The target is a PRD domain-containing protein from Clostridium.

Target sequence: MNLKERIKILKDANQIDNSVEVSLLNIINMFWDNFNIKLTEKNGSMLITHLAVALERIKQGKCKTGIDEDIYKEIQQNEFYGKSVNALSKIADICNIDIPYNEQTFIIMHLCTLFQNNLWESD

Starting binder sequence: MKKKKKKKKSDKDKRKRQKRILRRWQKVLQSYYAEMIESLRKAVPNMSDDEARVFRRFLADSRIL

The two are predicted to dock like this:
């Protein structure tokens, strides 16, 4: 299974609408264009599924409880925090959605992990 | 007047903490993902048999990550 198939299955099962589907495809392109990261099932399946579910939940006016405060303080000290905030800003722009703080915390943690793993794989 | 004697963590201690933090974050993300997959499973009873078959395979594939 690849990421486009993953997105289509979620869309066909009515777990996301067409606007979220299009946004996720644009987000995949954005990671290539702006961060030189090719998202695949190996490095991106969890992130894409996370974004799909979170974005649809946000559009429905719902919000999940945020990450534990002590963990988020550690995330804010990570060397990739600023880059992850920037990537999240681009995601929000693509989706044309205001992402609530609690949802941002888990997405930023995920993005920090993505950038850290990408750094280790680039050598 | 008594000097403040707070032990500052060394750079080595900070590096060890950062590695431990990343491993813990991975576990938190895996737990969050598992909850998400279980939430998606709640949609299955509302699907036709053919849709449910496809979606259950998707859920099974997603659980192994």

All structures and effects on binding described here were computed rather than measured.

The first candidate carried Ile37Phe + Leu40Ser in the binder's first helix, where Ile37 grazed the target's Thr49 and Leu40 lay against its Leu10, Gln15 and Val53. The predicted effect was strongly negative. Phe37 reached Thr49, but Ser40 only skimmed Gln15, and the binder's Phe55 lost the target's Ile9 and Ala13. A small polar serine probably left this largely nonpolar patch underfilled, although the substitutions were not separated.

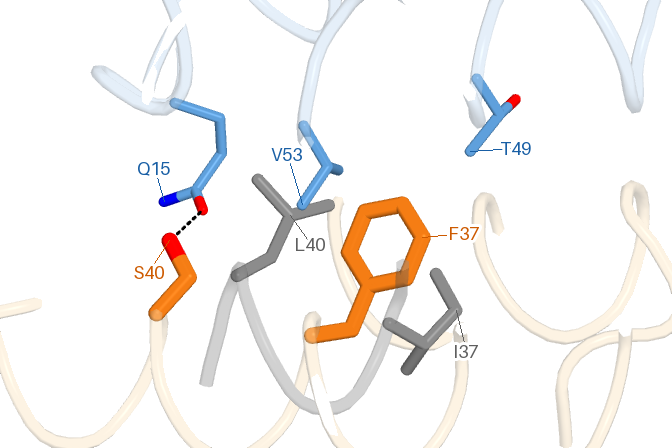
Ile37Phe + Leu40Ser near the target's Gln15, Thr49 and Val53, with the old binder laid onto the new pose, old side chains gray, new ones orange and target residues blue. Dashes in these pictures mark polar contacts in a single prediction; the text goes by what most predictions agree on, which may be fewer bonds.

Tyr33Pro replaced a first-helix ring that rested on the target's Met46 and Thr49. Its effect on predicted binding was sharply negative, and the binder could no longer be placed reliably. Proline lacks the amide hydrogen a helix needs, so it may have distorted the backbone as well as removing the aromatic surface.

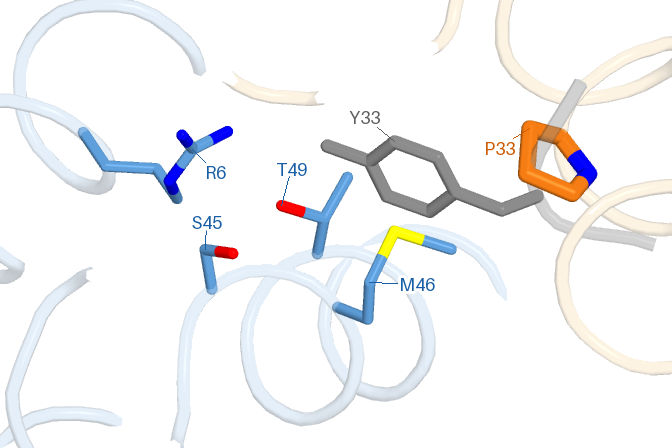
Tyr33Pro with the target's Arg6, Ser45, Met46 and Thr49.

In the loop following the binder's second helix, Ser62Thr altered a residue hydrogen-bonded to the target's Arg6. The predicted effect was positive, and this candidate became the parent sequence. Thr62 kept the bond and also met the target's Met46, while the binder's Tyr33 and Arg63 gained hydrogen bonds to the target's His50 and Ser45, respectively. Threonine retains the hydroxyl and adds a methyl group, which plausibly helped seat the loop.

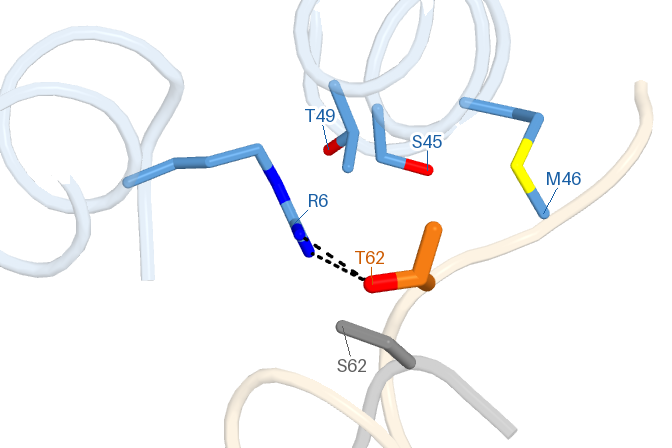
Ser62Thr with the target's Arg6, Ser45, Met46 and Thr49.

Leu40Met + Arg63Lys changed the leucine touching the target's Gln15 and Val53, together with a loop arginine whose backbone bonded to the target's Ser45 and Met46. The pair had a negative predicted effect. Met40 exchanged Gln15 for Thr49, and Lys63 barely reached its former partners. Either the altered packing or the loosened loop could have been responsible.

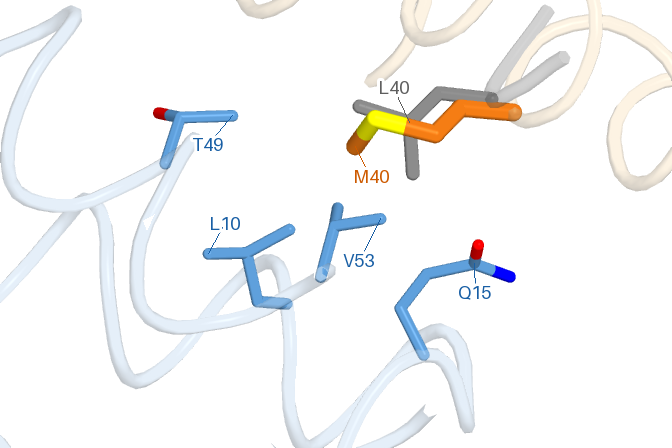
Leu40Met with the target's Leu10, Gln15, Thr49 and Val53.

Leu40Phe changed that leucine alone, placing a ring beside the target's Gln15 and Val53. Relative to the parent sequence, the predicted effect was negative. Phe40 additionally touched the target's Leu10 and Thr49, but the binder's Met36 lost the target's His50, and the backbone bond from binder Arg63 to target Met46 disappeared. The extra bulk may have displaced its neighbors, suggesting that fit mattered more here than reach.

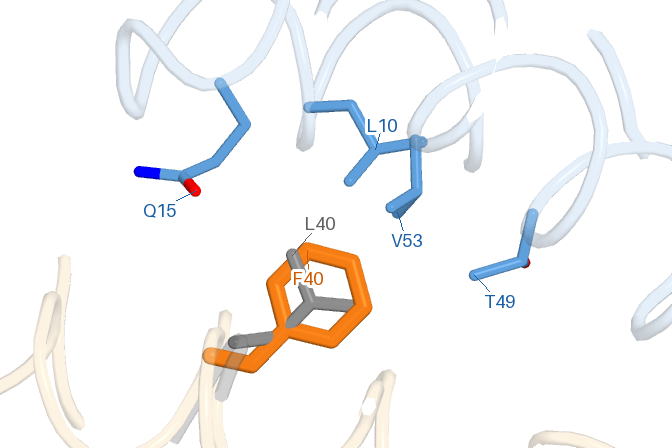
Leu40Phe with the target's Leu10, Gln15, Thr49 and Val53.

Gln26Leu + Phe58Met involved both binder helices. Gln26 brushed the target's Thr113, while Phe58 covered its Met1, Arg6, Ile9 and Leu10. A positive predicted effect followed, and both substitutions entered the parent sequence. Leu26 remained marginal, whereas Met58 preserved the ring's contacts and added a backbone hydrogen bond to Arg6. The binder's Thr62 also settled against the target's Arg6 and Ser45. Flexible methionine may have let this region sit closer, but neither substitution could be credited individually.

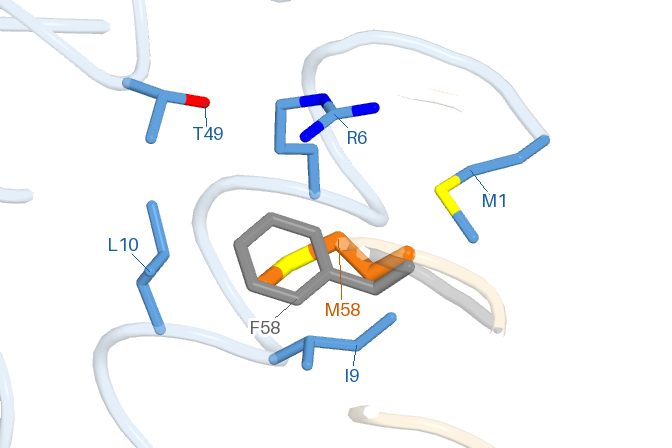
Phe58Met with the target's Met1, Arg6, Ile9, Leu10 and Thr49.

At the binder's C-terminus, Leu65Tyr replaced a residue leaning on the target's Asn117. The predicted effect was neutral, so leucine stayed. Tyr65 made only glancing contact with the target's Lys42, Asn43 and Asn117, suggesting that this terminal side chain contributed little.

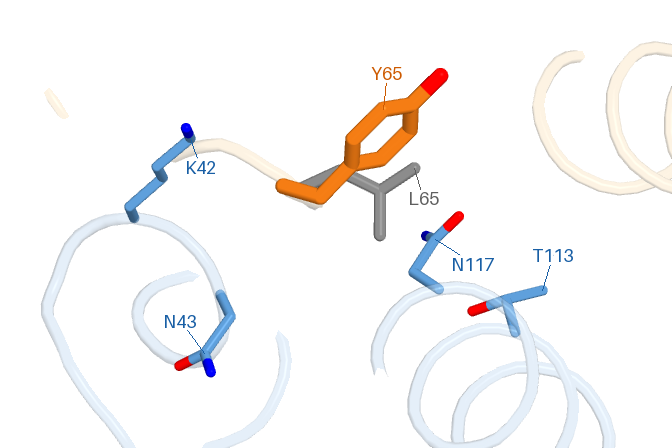
Leu65Tyr with the target's Lys42, Asn43, Thr113 and Asn117.

Leu22Val shortened a first-helix side chain lying against the target's Thr113 and Trp120. Predicted binding was essentially unchanged, and the substitution was not kept. Val22 held Trp120 and picked up the target's Gln116, while the binder's Leu26 took over Thr113. The contacts appeared to be redistributed with little net gain.

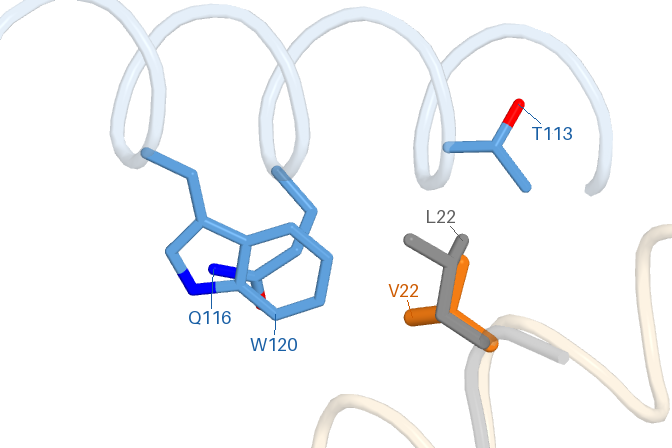
Leu22Val with the target's Thr113, Gln116 and Trp120.

Met36Asp introduced a charge in the first helix, where methionine had contacted the target's Thr49, His50 and Val53. The predicted effect proved positive, and the parent sequence took on the substitution. Asp36 stayed against Val53, hydrogen-bonded to His50 and formed salt bridges with the target's Arg57 and Lys64. The binder's Tyr32 also gained a backbone bond to Lys64, although its Tyr33 lost the bond to His50. The carboxylate probably satisfied a basic cluster that methionine could not engage electrostatically.

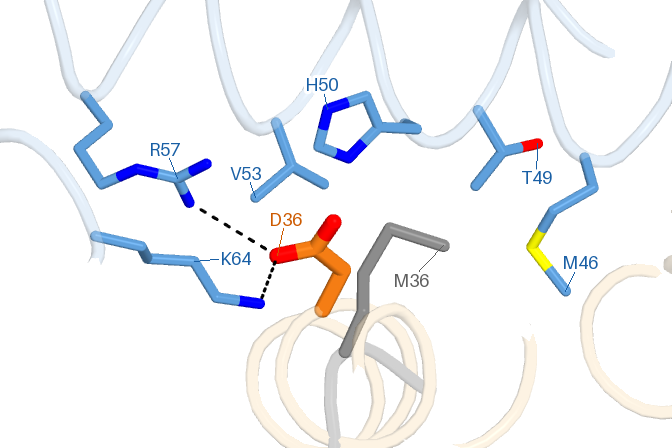
Met36Asp with the target's Met46, Thr49, His50, Val53, Arg57 and Lys64.

Met58Tyr + Asp61Glu modified the second helix. Met58 sat among the target's Met1, Arg6, Ile9 and Leu10, while Asp61 lay at the fringe of its Met1, Arg6 and Ser45. Together they had a large negative predicted effect. Tyr58 kept the backbone bond to Arg6 but lost Leu10, and Glu61 found no lasting partner. The rigid, hydroxyl-bearing ring may have fitted poorly, though the glutamate could also have contributed.

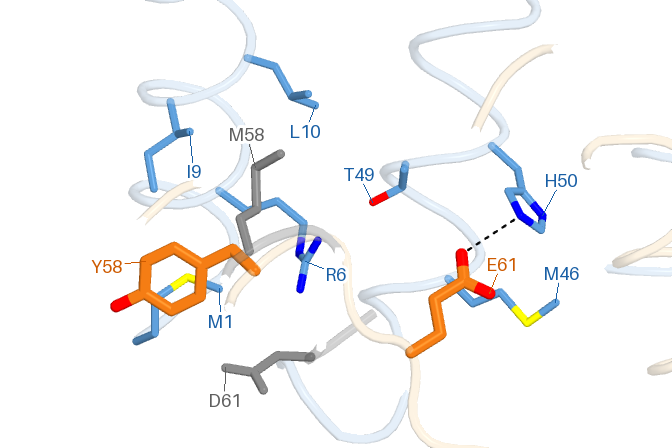
Met58Tyr + Asp61Glu with the target's Met1, Arg6, Ile9, Leu10, Met46, Thr49 and His50.

Phe55Ile exchanged a second-helix ring that spanned the target's Ile9, Leu10, Ala13 and Gln15. The predicted effect was heavily negative. Ile55 made no persistent contact, the binder moved, and its Tyr32 lost the target's His50 and the backbone bond to Lys64. Hydrophobicity alone seemed insufficient, with the reach and flat face of phenylalanine probably anchoring this helix.

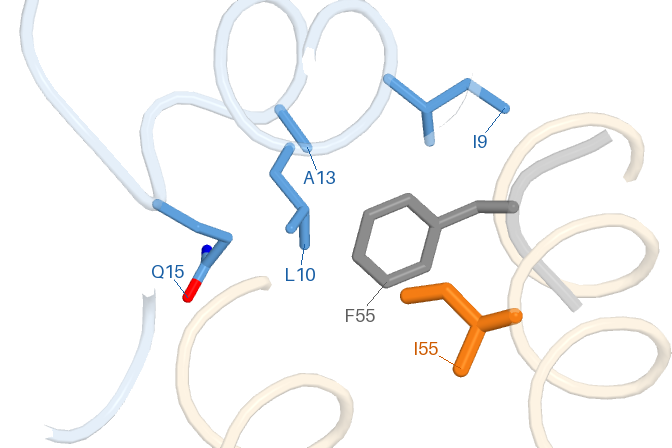
Phe55Ile with the target's Ile9, Leu10, Ala13 and Gln15.

Arg15Ile + Asp36Val removed charges from the first helix, where Arg15 paired with the target's Asp123 and Asp36 engaged its His50, Val53, Arg57 and Lys64. For this candidate the predicted effect was negative. Ile15 had no stable partner, and Val36 retained only Val53. The loss of salt bridges was the likely cause, although the cost could not be divided between the sites.

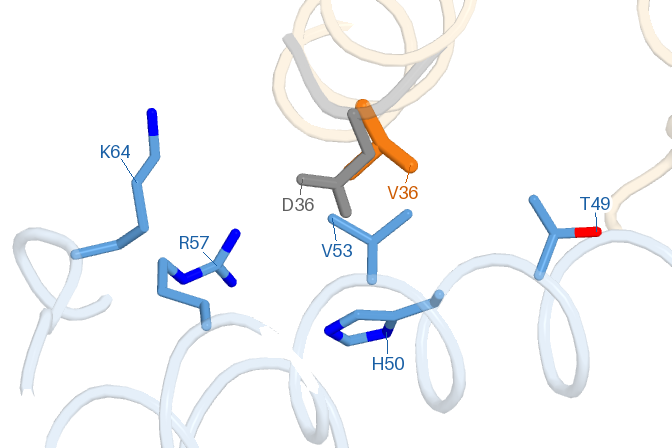
Asp36Val with the target's Thr49, His50, Val53, Arg57 and Lys64.

Tyr32Glu + Met58Pro again involved both helices. Tyr32 lay against the target's His50, Lys64 and Phe106, bonding to Glu103 and, through its backbone, to Lys64; Met58 covered the target's Met1, Arg6, Ile9 and Leu10. The predicted effect was markedly negative. In a displaced binding arrangement, Glu32 formed a salt bridge with Lys64 but lost Glu103, and Pro58 touched only the target's Met46. The new charge pair apparently could not offset the missing ring, a possibly disrupted helix, or both.

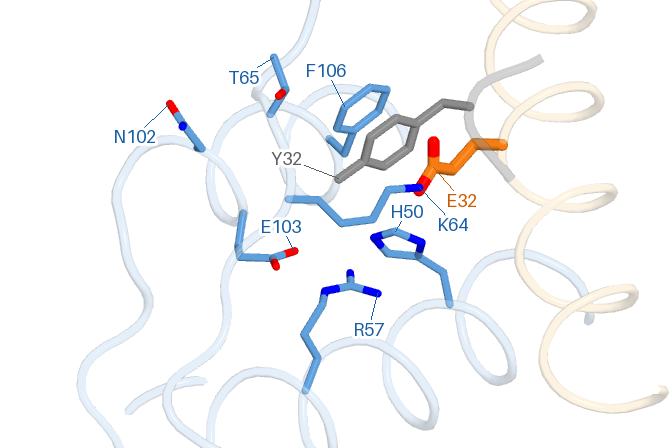
Tyr32Glu with the target's His50, Arg57, Lys64, Thr65, Asn102, Glu103 and Phe106.

Lys14Leu, early in the first helix, changed a residue with no consistent hold on the target. Its predicted effect was negligible, and the parent sequence stood. Leu14 was equally unengaged, so the position probably lay outside the working interface.

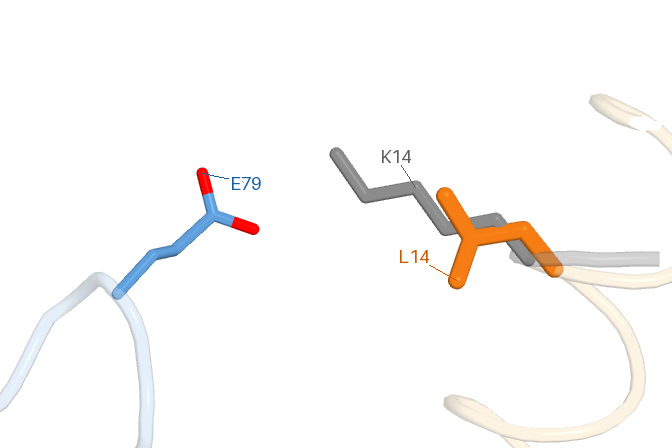
Lys14Leu with the target's Glu79.

Leu22Gln made a polar residue of the leucine beside the target's Thr113 and Trp120. The predicted effect was neutral, and leucine was retained. Gln22 kept those contacts, reached the target's Gln116 and hydrogen-bonded to the backbone of Thr113. The bond may merely have repaid the cost of stripping water from the amide; as with valine, the site appeared tolerant.

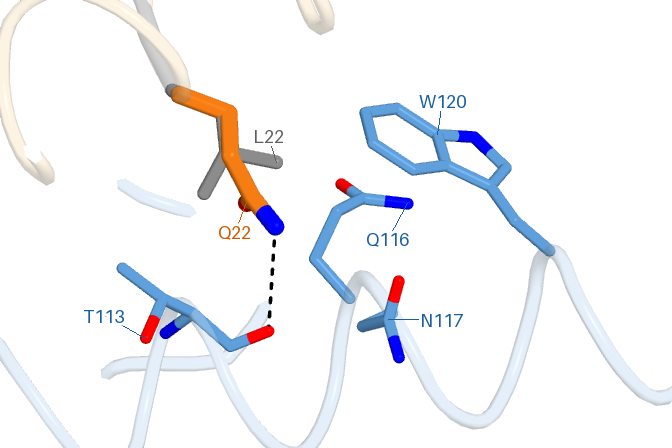
Leu22Gln with the target's Thr113, Gln116, Asn117 and Trp120.

Tyr32Ile altered only the tyrosine that engaged the target's His50, Lys64, Glu103 and Phe106. A strongly negative predicted effect resulted. Ile32 still touched His50 and Phe106 but lost Lys64 and Glu103, and the binder's Gln18 released the target's Glu79 and Trp120. Like glutamate, isoleucine lacked the ring and distal hydroxyl that seemed to suit this mixed aromatic and charged site.

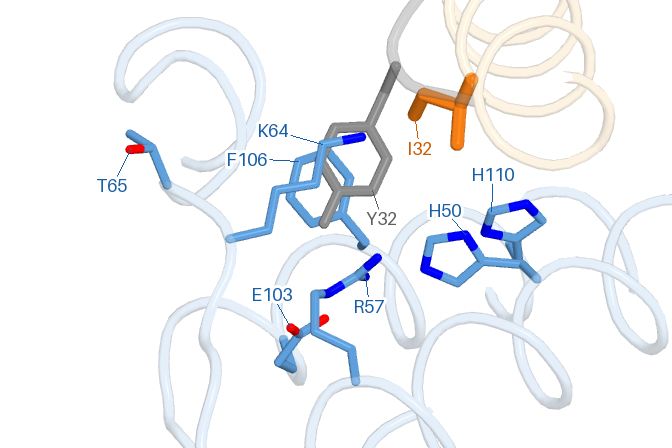
Tyr32Ile with the target's His50, Arg57, Lys64, Thr65, Glu103, Phe106 and His110.

Arg24Ile replaced a first-helix arginine salt-bridged to the target's Glu74. The predicted effect was severely negative, leaving no trustworthy model of the complex. Isoleucine cannot form that bridge, which may have helped position the helix, but the lost contact alone did not clearly explain so large a change.

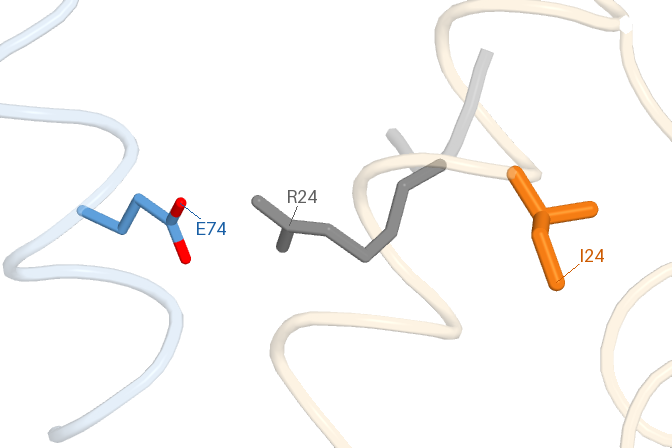
Arg24Ile with the target's Glu74.

The best design overall therefore carried Gln26Leu + Met36Asp + Phe58Met + Ser62Thr. Its interface was modelled with confidence, and its predicted binding was far better than that of the starting binder.

Final binder sequence: MKKKKKKKKSDKDKRKRQKRILRRWLKVLQSYYAEDIESLRKAVPNMSDDEARVFRRMLADTRIL

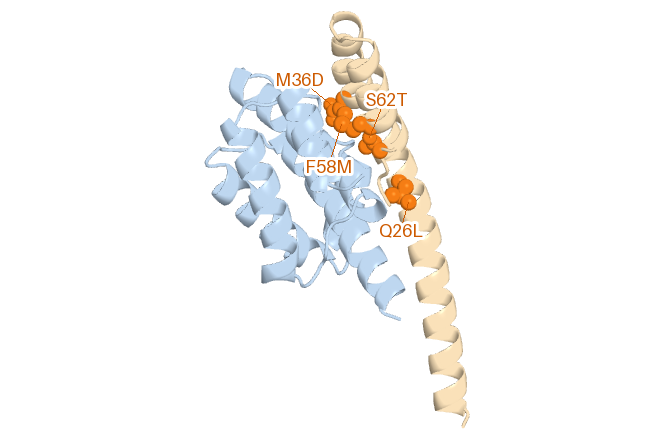
The final complex, with the target pale blue, the binder pale orange and side chains differing from the start shown as orange spheres.

On the binder's first helix, the predictions favored complementary charges: Arg24 opposite the target's Glu74, and Asp36 among its His50, Arg57 and Lys64. They also favored Tyr32 between the target's Phe106 and Glu103, Tyr33 against its Met46, and a medium-sized aliphatic Leu40 by its Val53. The binder's Trp25, Val28 and Leu29 covered the target's Met109 but were never varied. Along the target's N-terminal helix, the preferred binder residues were aromatic Phe55 and flexible, nonpolar Met58, the latter adopted together with Leu26. In the loop, Thr62 offered a hydroxyl to the target's Arg6 and nonpolar surface to its Met46. Binder positions 14, 22 and 65 tolerated the substitutions tried. The predictions argued against proline in the contacting helices, aliphatic replacements for the rings at 32 and 55, added bulk at 40, and the removal of salt-bridging charges.